The target is an AraC family ligand binding domain-containing protein from Pseudomonadota.

Target sequence: MPRYPYERVEDPDLARCPVVGLEVDSTGHRSDWHCHRRAQLLYMAAGSVTLYFAERICQLTPLQAAWLPAGVPHRTVLHGRFAYRSLYFEPSAFAELPDSVQVLEVGPLMRELILRMTGWAADLQLEGPHLTLLRALFDELASAPAHAASLPVPPDARALEVA

Starting binder sequence: GEEEWLKFYEKFLKLFKPYLEEFYKNVDKEELEKAFEEFAKKAKKELLKKLKEGEFGDSKKLVFEYLVEGGFSYHNEAFQR

Predicted complex (target, then binder):
Amino acid sequence: MPRYPYERVEDPDLARCPVVGLEVDSTGHRSDWHCHRRAQLLYMAAGSVTLYFAERICQLTPLQAAWLPAGVPHRTVLHGRFAYRSLYFEPSAFAELPDSVQVLEVGPLMRELILRMTGWAADLQLEGPHLTLLRALFDELASAPAHAASLPVPPDARALEVA
Amino acid sequence: GEEEWLKFYEKFLKLFKPYLEEFYKNVDKEELEKAFEEFAKKAKKELLKKLKEGEFGDSKKLVFEYLVEGGFSYHNEAFQR
Repeated sequence: MPRYPYERVEDPDLARCPVVGLEVDSTGHRSDWHCHRRAQLLYMAAGSVTLYFAERICQLTPLQAAWLPAGVPHRTVLHGRFAYRSLYFEPSAFAELPDSVQVLEVGPLMRELILRMTGWAADLQLEGPHLTLLRALFDELASAPAHAASLPVPPDARALEVA
Repeated sequence: GEEEWLKFYEKFLKLFKPYLEEFYKNVDKEELEKAFEEFAKKAKKELLKKLKEGEFGDSKKLVFEYLVEGGFSYHNEAFQR
């Protein structure tokens, strides 16, 4: 089962670099429910995405990104023509990653950092200049305004149909 | 039964509409209202058909997710450039 929007992209959990990007430009995509070991910063440079979690559903605009903690089960629907840009972070390599799902406002600096890093090779050796950019990204994440808007998902309550 | 599903559908519409209005706040209000009414009629008919075919079993969660996906797909097609 594909865990990302394009079936031919290599699995980010297997990357040697503790941070790896995925860039996909395509049309219409739906994933099955899945999880992955790495935390994810999911950004849409164009188009929109509906993110399904166990108890809530979120829709992202192009000015927003979603932080998905390591291991969180989720499903995505990418609408129309889209430009999917995600970063996947090995949890053991980065301190103080957010531990909850968050939808964040993406300012111009965060956007350019995301777009730069999604182009990094999966086997990149992180050196001083890369670490400087990562610090800037994490500073932007920590200061980004968060949005709590979501649609609550009803529980699977078949027993409640008994009259 | 079908009556219980129709009550659930009404609850979905009441939850979804304000969320949709916030998401598409830059779209003309009359155009959004018209699109929502057209979506609501079409989605209800398609839902009842799928329920007769047993597609979702008794799962309110699966039906809700189906309706939300259809709602954003419909309105994205109508209003996204």

The structures here are computed, and every effect on binding is predicted from them rather than measured.

What happens when the binder takes Y19→I and E65→D together? On its first helix, Y19 hydrogen-bonds to the backbone of target Q59 and lies against Q59, A149, S150 and L151. On its third, E65 touches target Y52 and forms a salt bridge with R75. The variant is predicted to bind worse than the start, and its placement is uncertain. Isoleucine lacks tyrosine's hydroxyl and aspartate has less reach than glutamate, so either could be responsible.

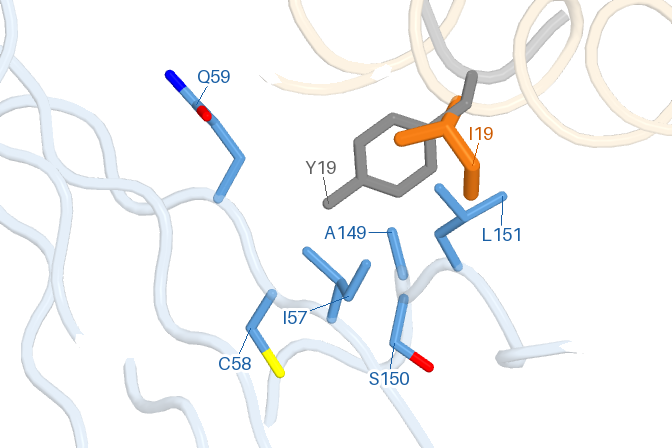
Binder Y19→I is shown near target Q59 and A149 to L151, with the old side chain gray, the new one orange and target residues blue. Only one of the repeated predictions is pictured each time, with dashes for its possible hydrogen bonds; some don't hold up in repeat predictions, and the text doesn't count them.

Does Y19→I fare differently alongside F72→N, which replaces a third-helix ring resting on target Q59? The predicted loss against the start is large, and no reliable pose emerges. Both mutations remove aromatic surface beside target Q59, which may leave that patch poorly covered.

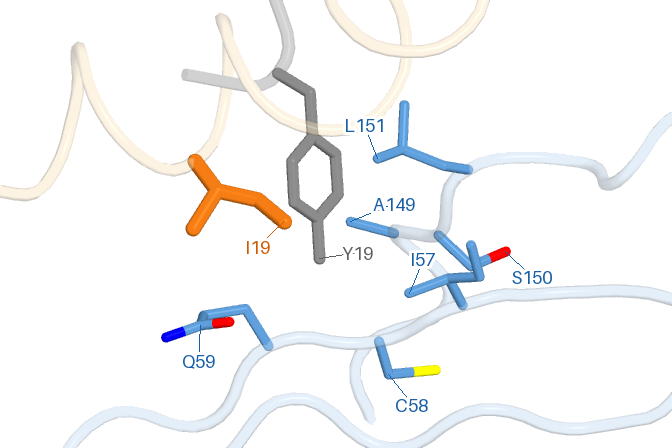
Binder Y19→I is overlaid on the earlier pose, beside target I57, Q59 and L151.

What about K60→Y with N76→Y, both on the third helix? Binder K60 only grazes target P154 to D156, while N76 hydrogen-bonds to target S48 and touches H79. Predicted binding is greatly reduced, leaving no dependable contacts to inspect. One or both rings may be too bulky for their sites.

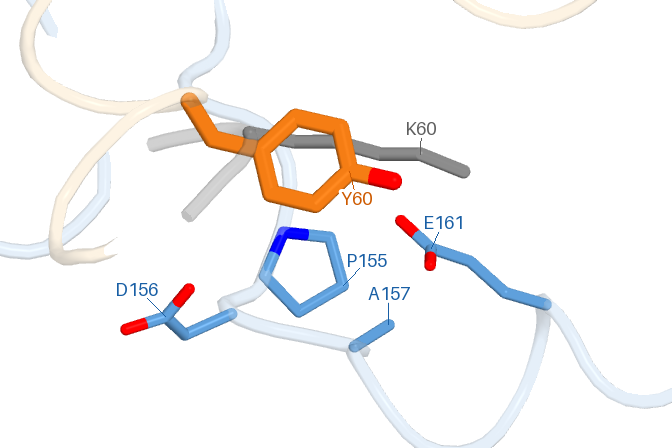
Binder K60→Y is overlaid on the earlier pose, near target P155, D156, A157 and E161.

How does E65→P alone affect the binder, given that glutamate's contacts with target Y52 and R75? It is predicted to destabilize the complex severely. The binder cannot be placed with confidence, plausibly because proline removes the charge and also interrupts the helix's backbone hydrogen bonding.

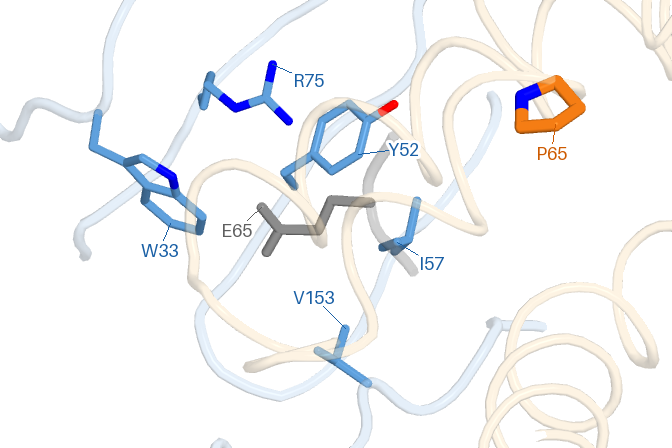
Binder E65→P is overlaid on the earlier pose, among target W33, Y52, I57 and R75.

What follows from F23→Q with S73→D? Binder F23, on the first helix, lies against target Q59, L60 and T61, and S73, on the third, just brushes target H79. The result is a large predicted loss, without a trustworthy pose. Losing the ring's packing is a likely cause, though the added charge could also matter.

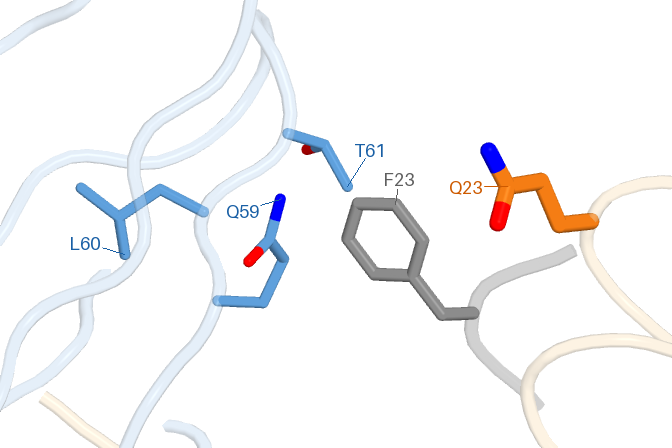
Binder F23→Q is overlaid on the earlier pose, next to target Q59, L60 and T61.

How does the binder respond to L62→K with N76→L? On the third helix, L62 has no lasting contact with the target, whereas N76 meets target S48 and H79. This pair is predicted to bind far better than the start and becomes the running best.

Binder L76 still touches target H79 but gives up the hydrogen bond to S48, and binder K62 finds no steady partner. The pose shifts: binder K11 and L15 reach target P154, and K11 forms a salt bridge with target D156. Meanwhile binder F8, S59 and K61 lose their respective contacts with target P154, D156 and V153. Leucine favors helices more than asparagine does, and lysine suits an exposed site, so either might encourage the new fit.

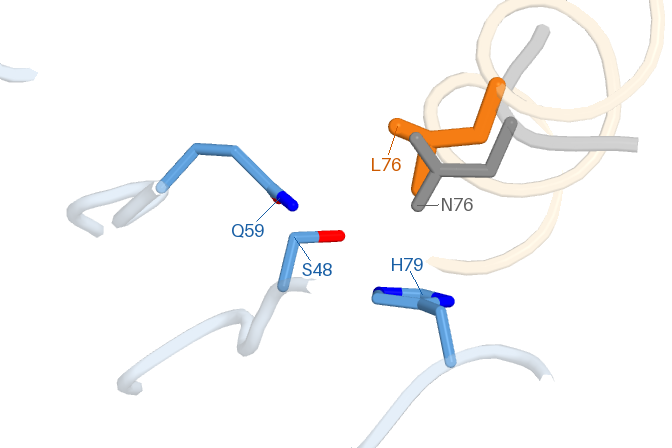
Binder N76→L is shown with target S48, Q59 and H79.

With those mutations carried forward, what does K61→E do? In the shifted pose, this third-helix lysine touches target W33, A157 and A159. The charge reversal is expected to enhance affinity, and it joins the running best.

Of those partners, E61 keeps only A159. Binder E22 gains target A148 and A149, and binder F23 gains target H147, while binder Y19 lets go of target Q59 and binder E65 loses a hydrogen bond to target W33. E61 makes no salt bridge with the target, so the benefit may be indirect, perhaps through the seating of the first helix.

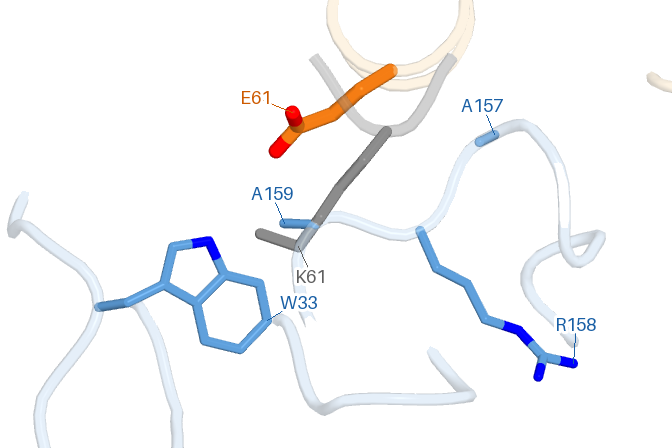
Binder K61→E is shown with target W33 and A157 to A159.

What if Y19→A and E61→A come together? Binder Y19 now covers target A149, S150 and L151, and E61 touches target A159. Predicted binding is sharply reduced from the running best. Binder A19 reaches only target L151, while A61 touches target A157 and A159. Although binder L76 regains target H79, binder F16, E22 and F23 all lose contacts, suggesting that the first helix loosens without its tyrosine. This round cannot separate the two mutations.

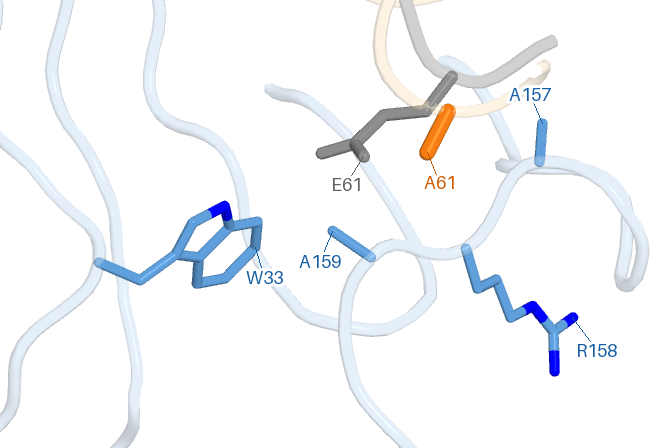
Binder E61→A appears beside target W33 and A157 to A159.

What does E65→R do where the binder's glutamate meets target Y52 and R75? It brings a large predicted loss, and the model offers no convincing placement. A positive side chain facing target R75 probably turns attraction into repulsion.

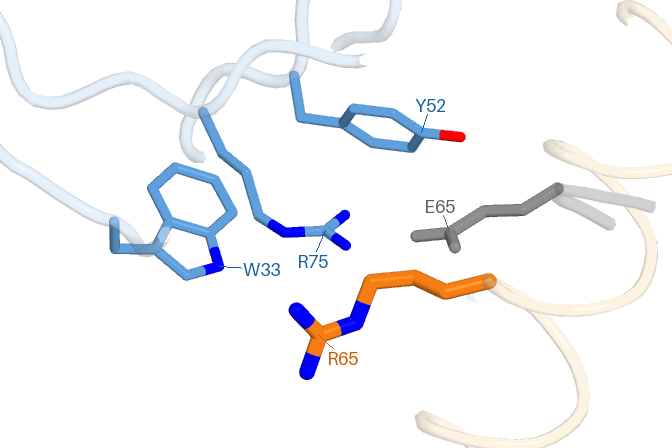
Binder E65→R is shown with target W33, Y52 and R75.

How about E69→K, one helical turn along? Binder E69 forms a salt bridge with target R30, hydrogen-bonds to Y52 and nestles against Y52, V77 and H79. The variant is predicted to bind far worse. Its pose is unresolved, but lysine would presumably repel target R30 and cannot accept a hydrogen bond as glutamate does.

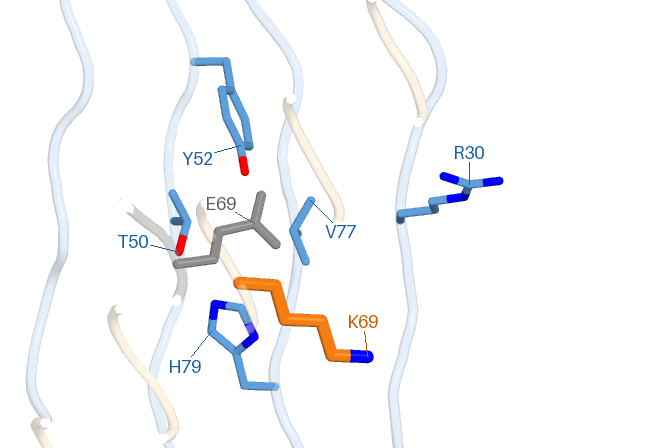
Binder E69→K is shown among target R30, Y52, V77 and H79.

What happens with E65→Y, an uncharged ring in place of the acid beside target Y52 and R75? Affinity is expected to be much reduced. Binder Y65 lies against target W33, Y52 and I57, but the salt bridge is gone. Binder F64 also loses target L151, and binder E69 loses target V77 and H79. The added packing apparently cannot replace the charge pair.

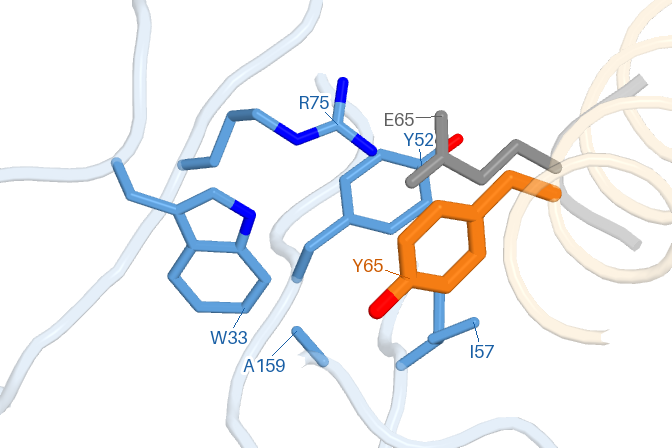
Binder E65→Y is shown with target W33, Y52, I57 and R75.

And E65→K, at that same site by target Y52 and R75? This is predicted to destabilize the complex strongly. Lysine keeps the contact with Y52 but brings its positive charge close to R75, and binder E22 and F23 lose contacts around target H147 to A149. Taken together, the variants at binder position 65 suggest a need for glutamate's charge, and possibly its length.

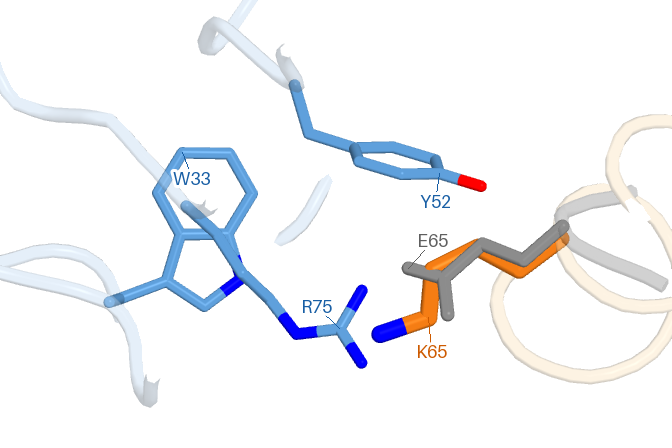
Binder E65→K appears beside target W33, Y52 and R75.

What comes of F16→Y with E61→V? Binder F16, on the first helix, rests on target L151, and E61 on target A159. The predicted loss is large, with no reliable pose. A hydroxyl may be unwelcome against leucine, and valine is a poor helix former, but neither effect is isolated.

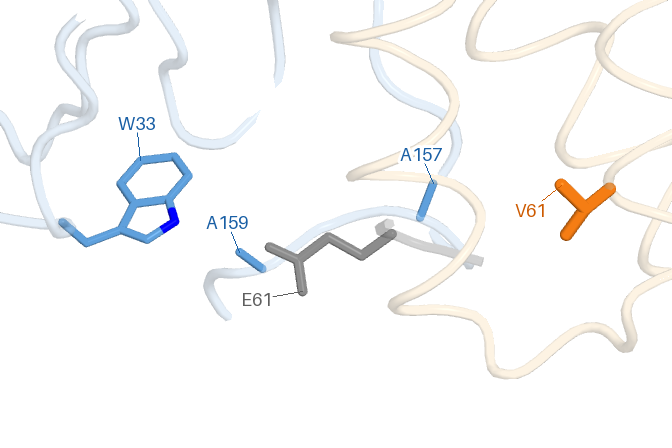
Binder E61→V is overlaid on the earlier pose, near target W33, A157 and A159.

How much does K11→E matter, when this first-helix lysine touches target P154 and pairs with D156? Predicted binding is essentially unchanged, and the running best keeps K11. Binder E11 still touches target P154, though it sits near the like charge of D156. Binder Y19 regains its hydrogen bond to the backbone of target Q59, which binder L76 now touches too. These gains may compensate, or the salt bridge may contribute little.

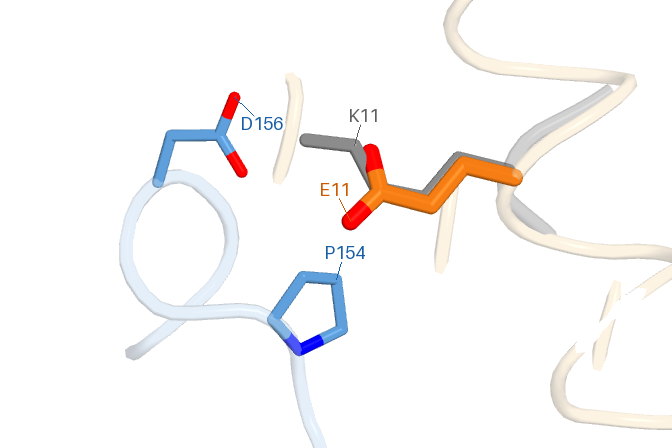
Binder K11→E is shown with target P154 and D156.

What about F8→R, replacing a first-helix ring that leans on target A157? The variant is predicted to bind much worse. New salt bridges join binder R8 to target E161 and binder E65 to target R30, and binder F64 gains target A159 and L160. However, binder K11 and L15 leave target P154, and K11 parts from target D156. The new charge pairs may come at the price of a poorer overall fit.

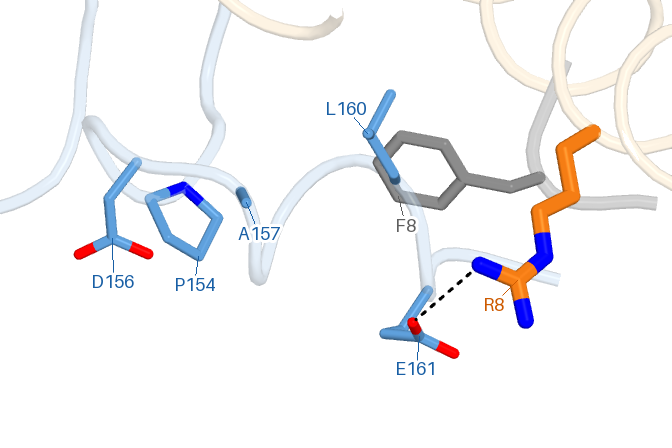
Binder F8→R is shown near target P154, D156, A157 and E161.

How does V68→W fare, where the binder's third-helix valine sits against target I57 and L151? It is expected to reduce affinity greatly, and no clear binding arrangement emerges. Tryptophan is probably too large for a space that valine fills snugly.

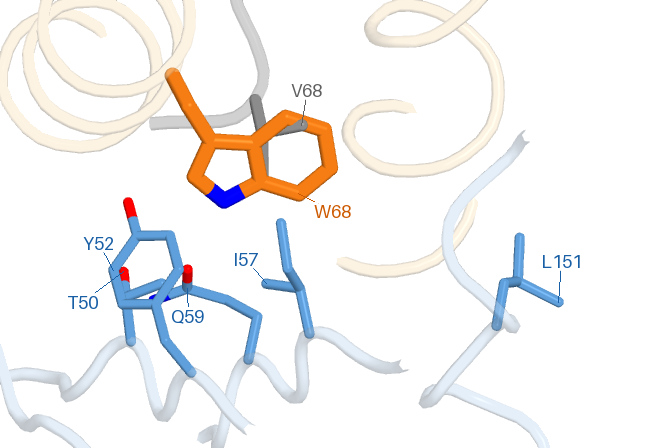
Binder V68→W is shown among target Y52, I57, Q59 and L151.

What does F72→D do, now that this binder ring covers target T50, I57 and Q59? Predicted binding is greatly reduced. Binder D72 makes no lasting contact, although binder Y19 and the backbone of V68 gain hydrogen bonds to target Q59. A short, charged side chain seems unable to stand in for the ring's broad nonpolar surface.

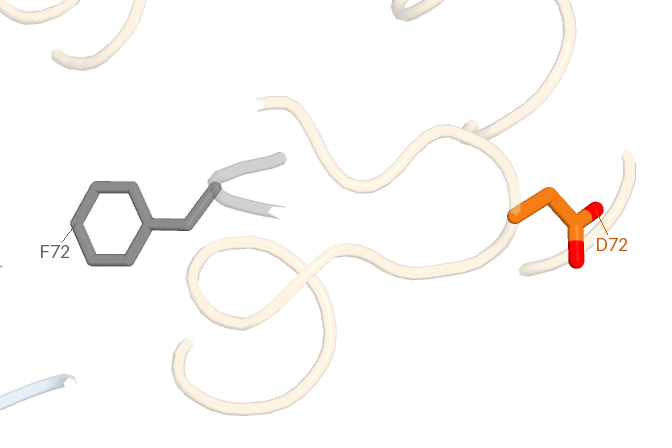
Binder F72→D is shown with the old binder overlaid on the new pose and no target residue near enough to draw.

What results from F16→I with E61→R, at the binder positions touching target L151 and A159 respectively? The pair gives a predicted loss. Binder I16 keeps target L151, while R61 touches target W33, A54, A157 and L160 and hydrogen-bonds to the backbones of F53, A54 and A157. Binder Y19 regains target Q59 and binder K60 gains target A157, but the contacts of binder E22 and F23 that arrived with K61→E disappear. That retreat, or the missing ring at position 16, may outweigh the arginine's new contacts.

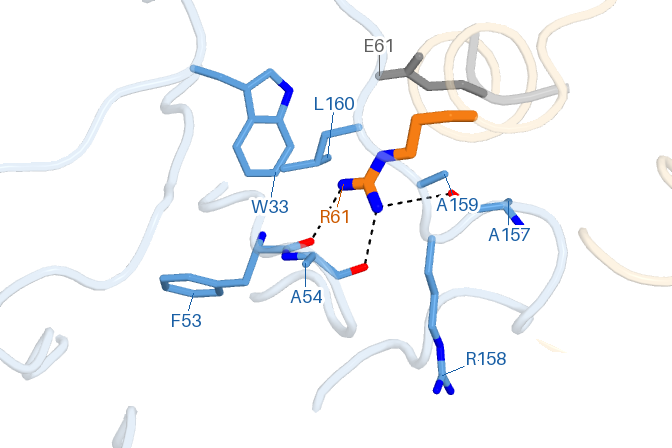
Binder E61→R is shown with target W33, F53, A54, A157 and L160.

The best design overall carries K61→E, L62→K and N76→L, and is predicted to bind far better than the start.

Final binder sequence: GEEEWLKFYEKFLKLFKPYLEEFYKNVDKEELEKAFEEFAKKAKKELLKKLKEGEFGDSKEKVFEYLVEGGFSYHLEAFQR

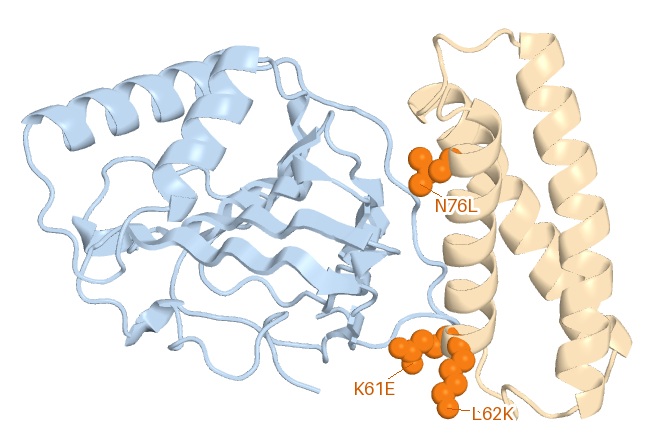
The final complex is shown with the target pale blue, the binder pale orange and the side chains changed from the start as orange spheres.

The predictions favor a binder that presents a close-fitting nonpolar face from its first and third helices. Binder F64 and a compact V68 cover target I57 and L151, though F64 is never varied, and the ring of binder F72 covers target T50, I57 and Q59. Aromatic binder residues F16, Y19 and F23 line target H147 and A149 to L151, with support for their importance coming only from paired mutations. Binder F8 and L15 extend the face to target A157 and P154.

Beside this face, the predictions favor glutamates at binder positions 65 and 69, opposite target R75 and R30, while the charge at binder position 11 seems to matter little. They also prefer glutamate to lysine at binder position 61, and K62 with L76 as a pair, although neither of that pair has a steady target contact in the final model. They argue against positive charge at binder positions 8, 65 and 69, proline or tyrosine at 65, great bulk at 68, and trading interface rings for small or polar side chains.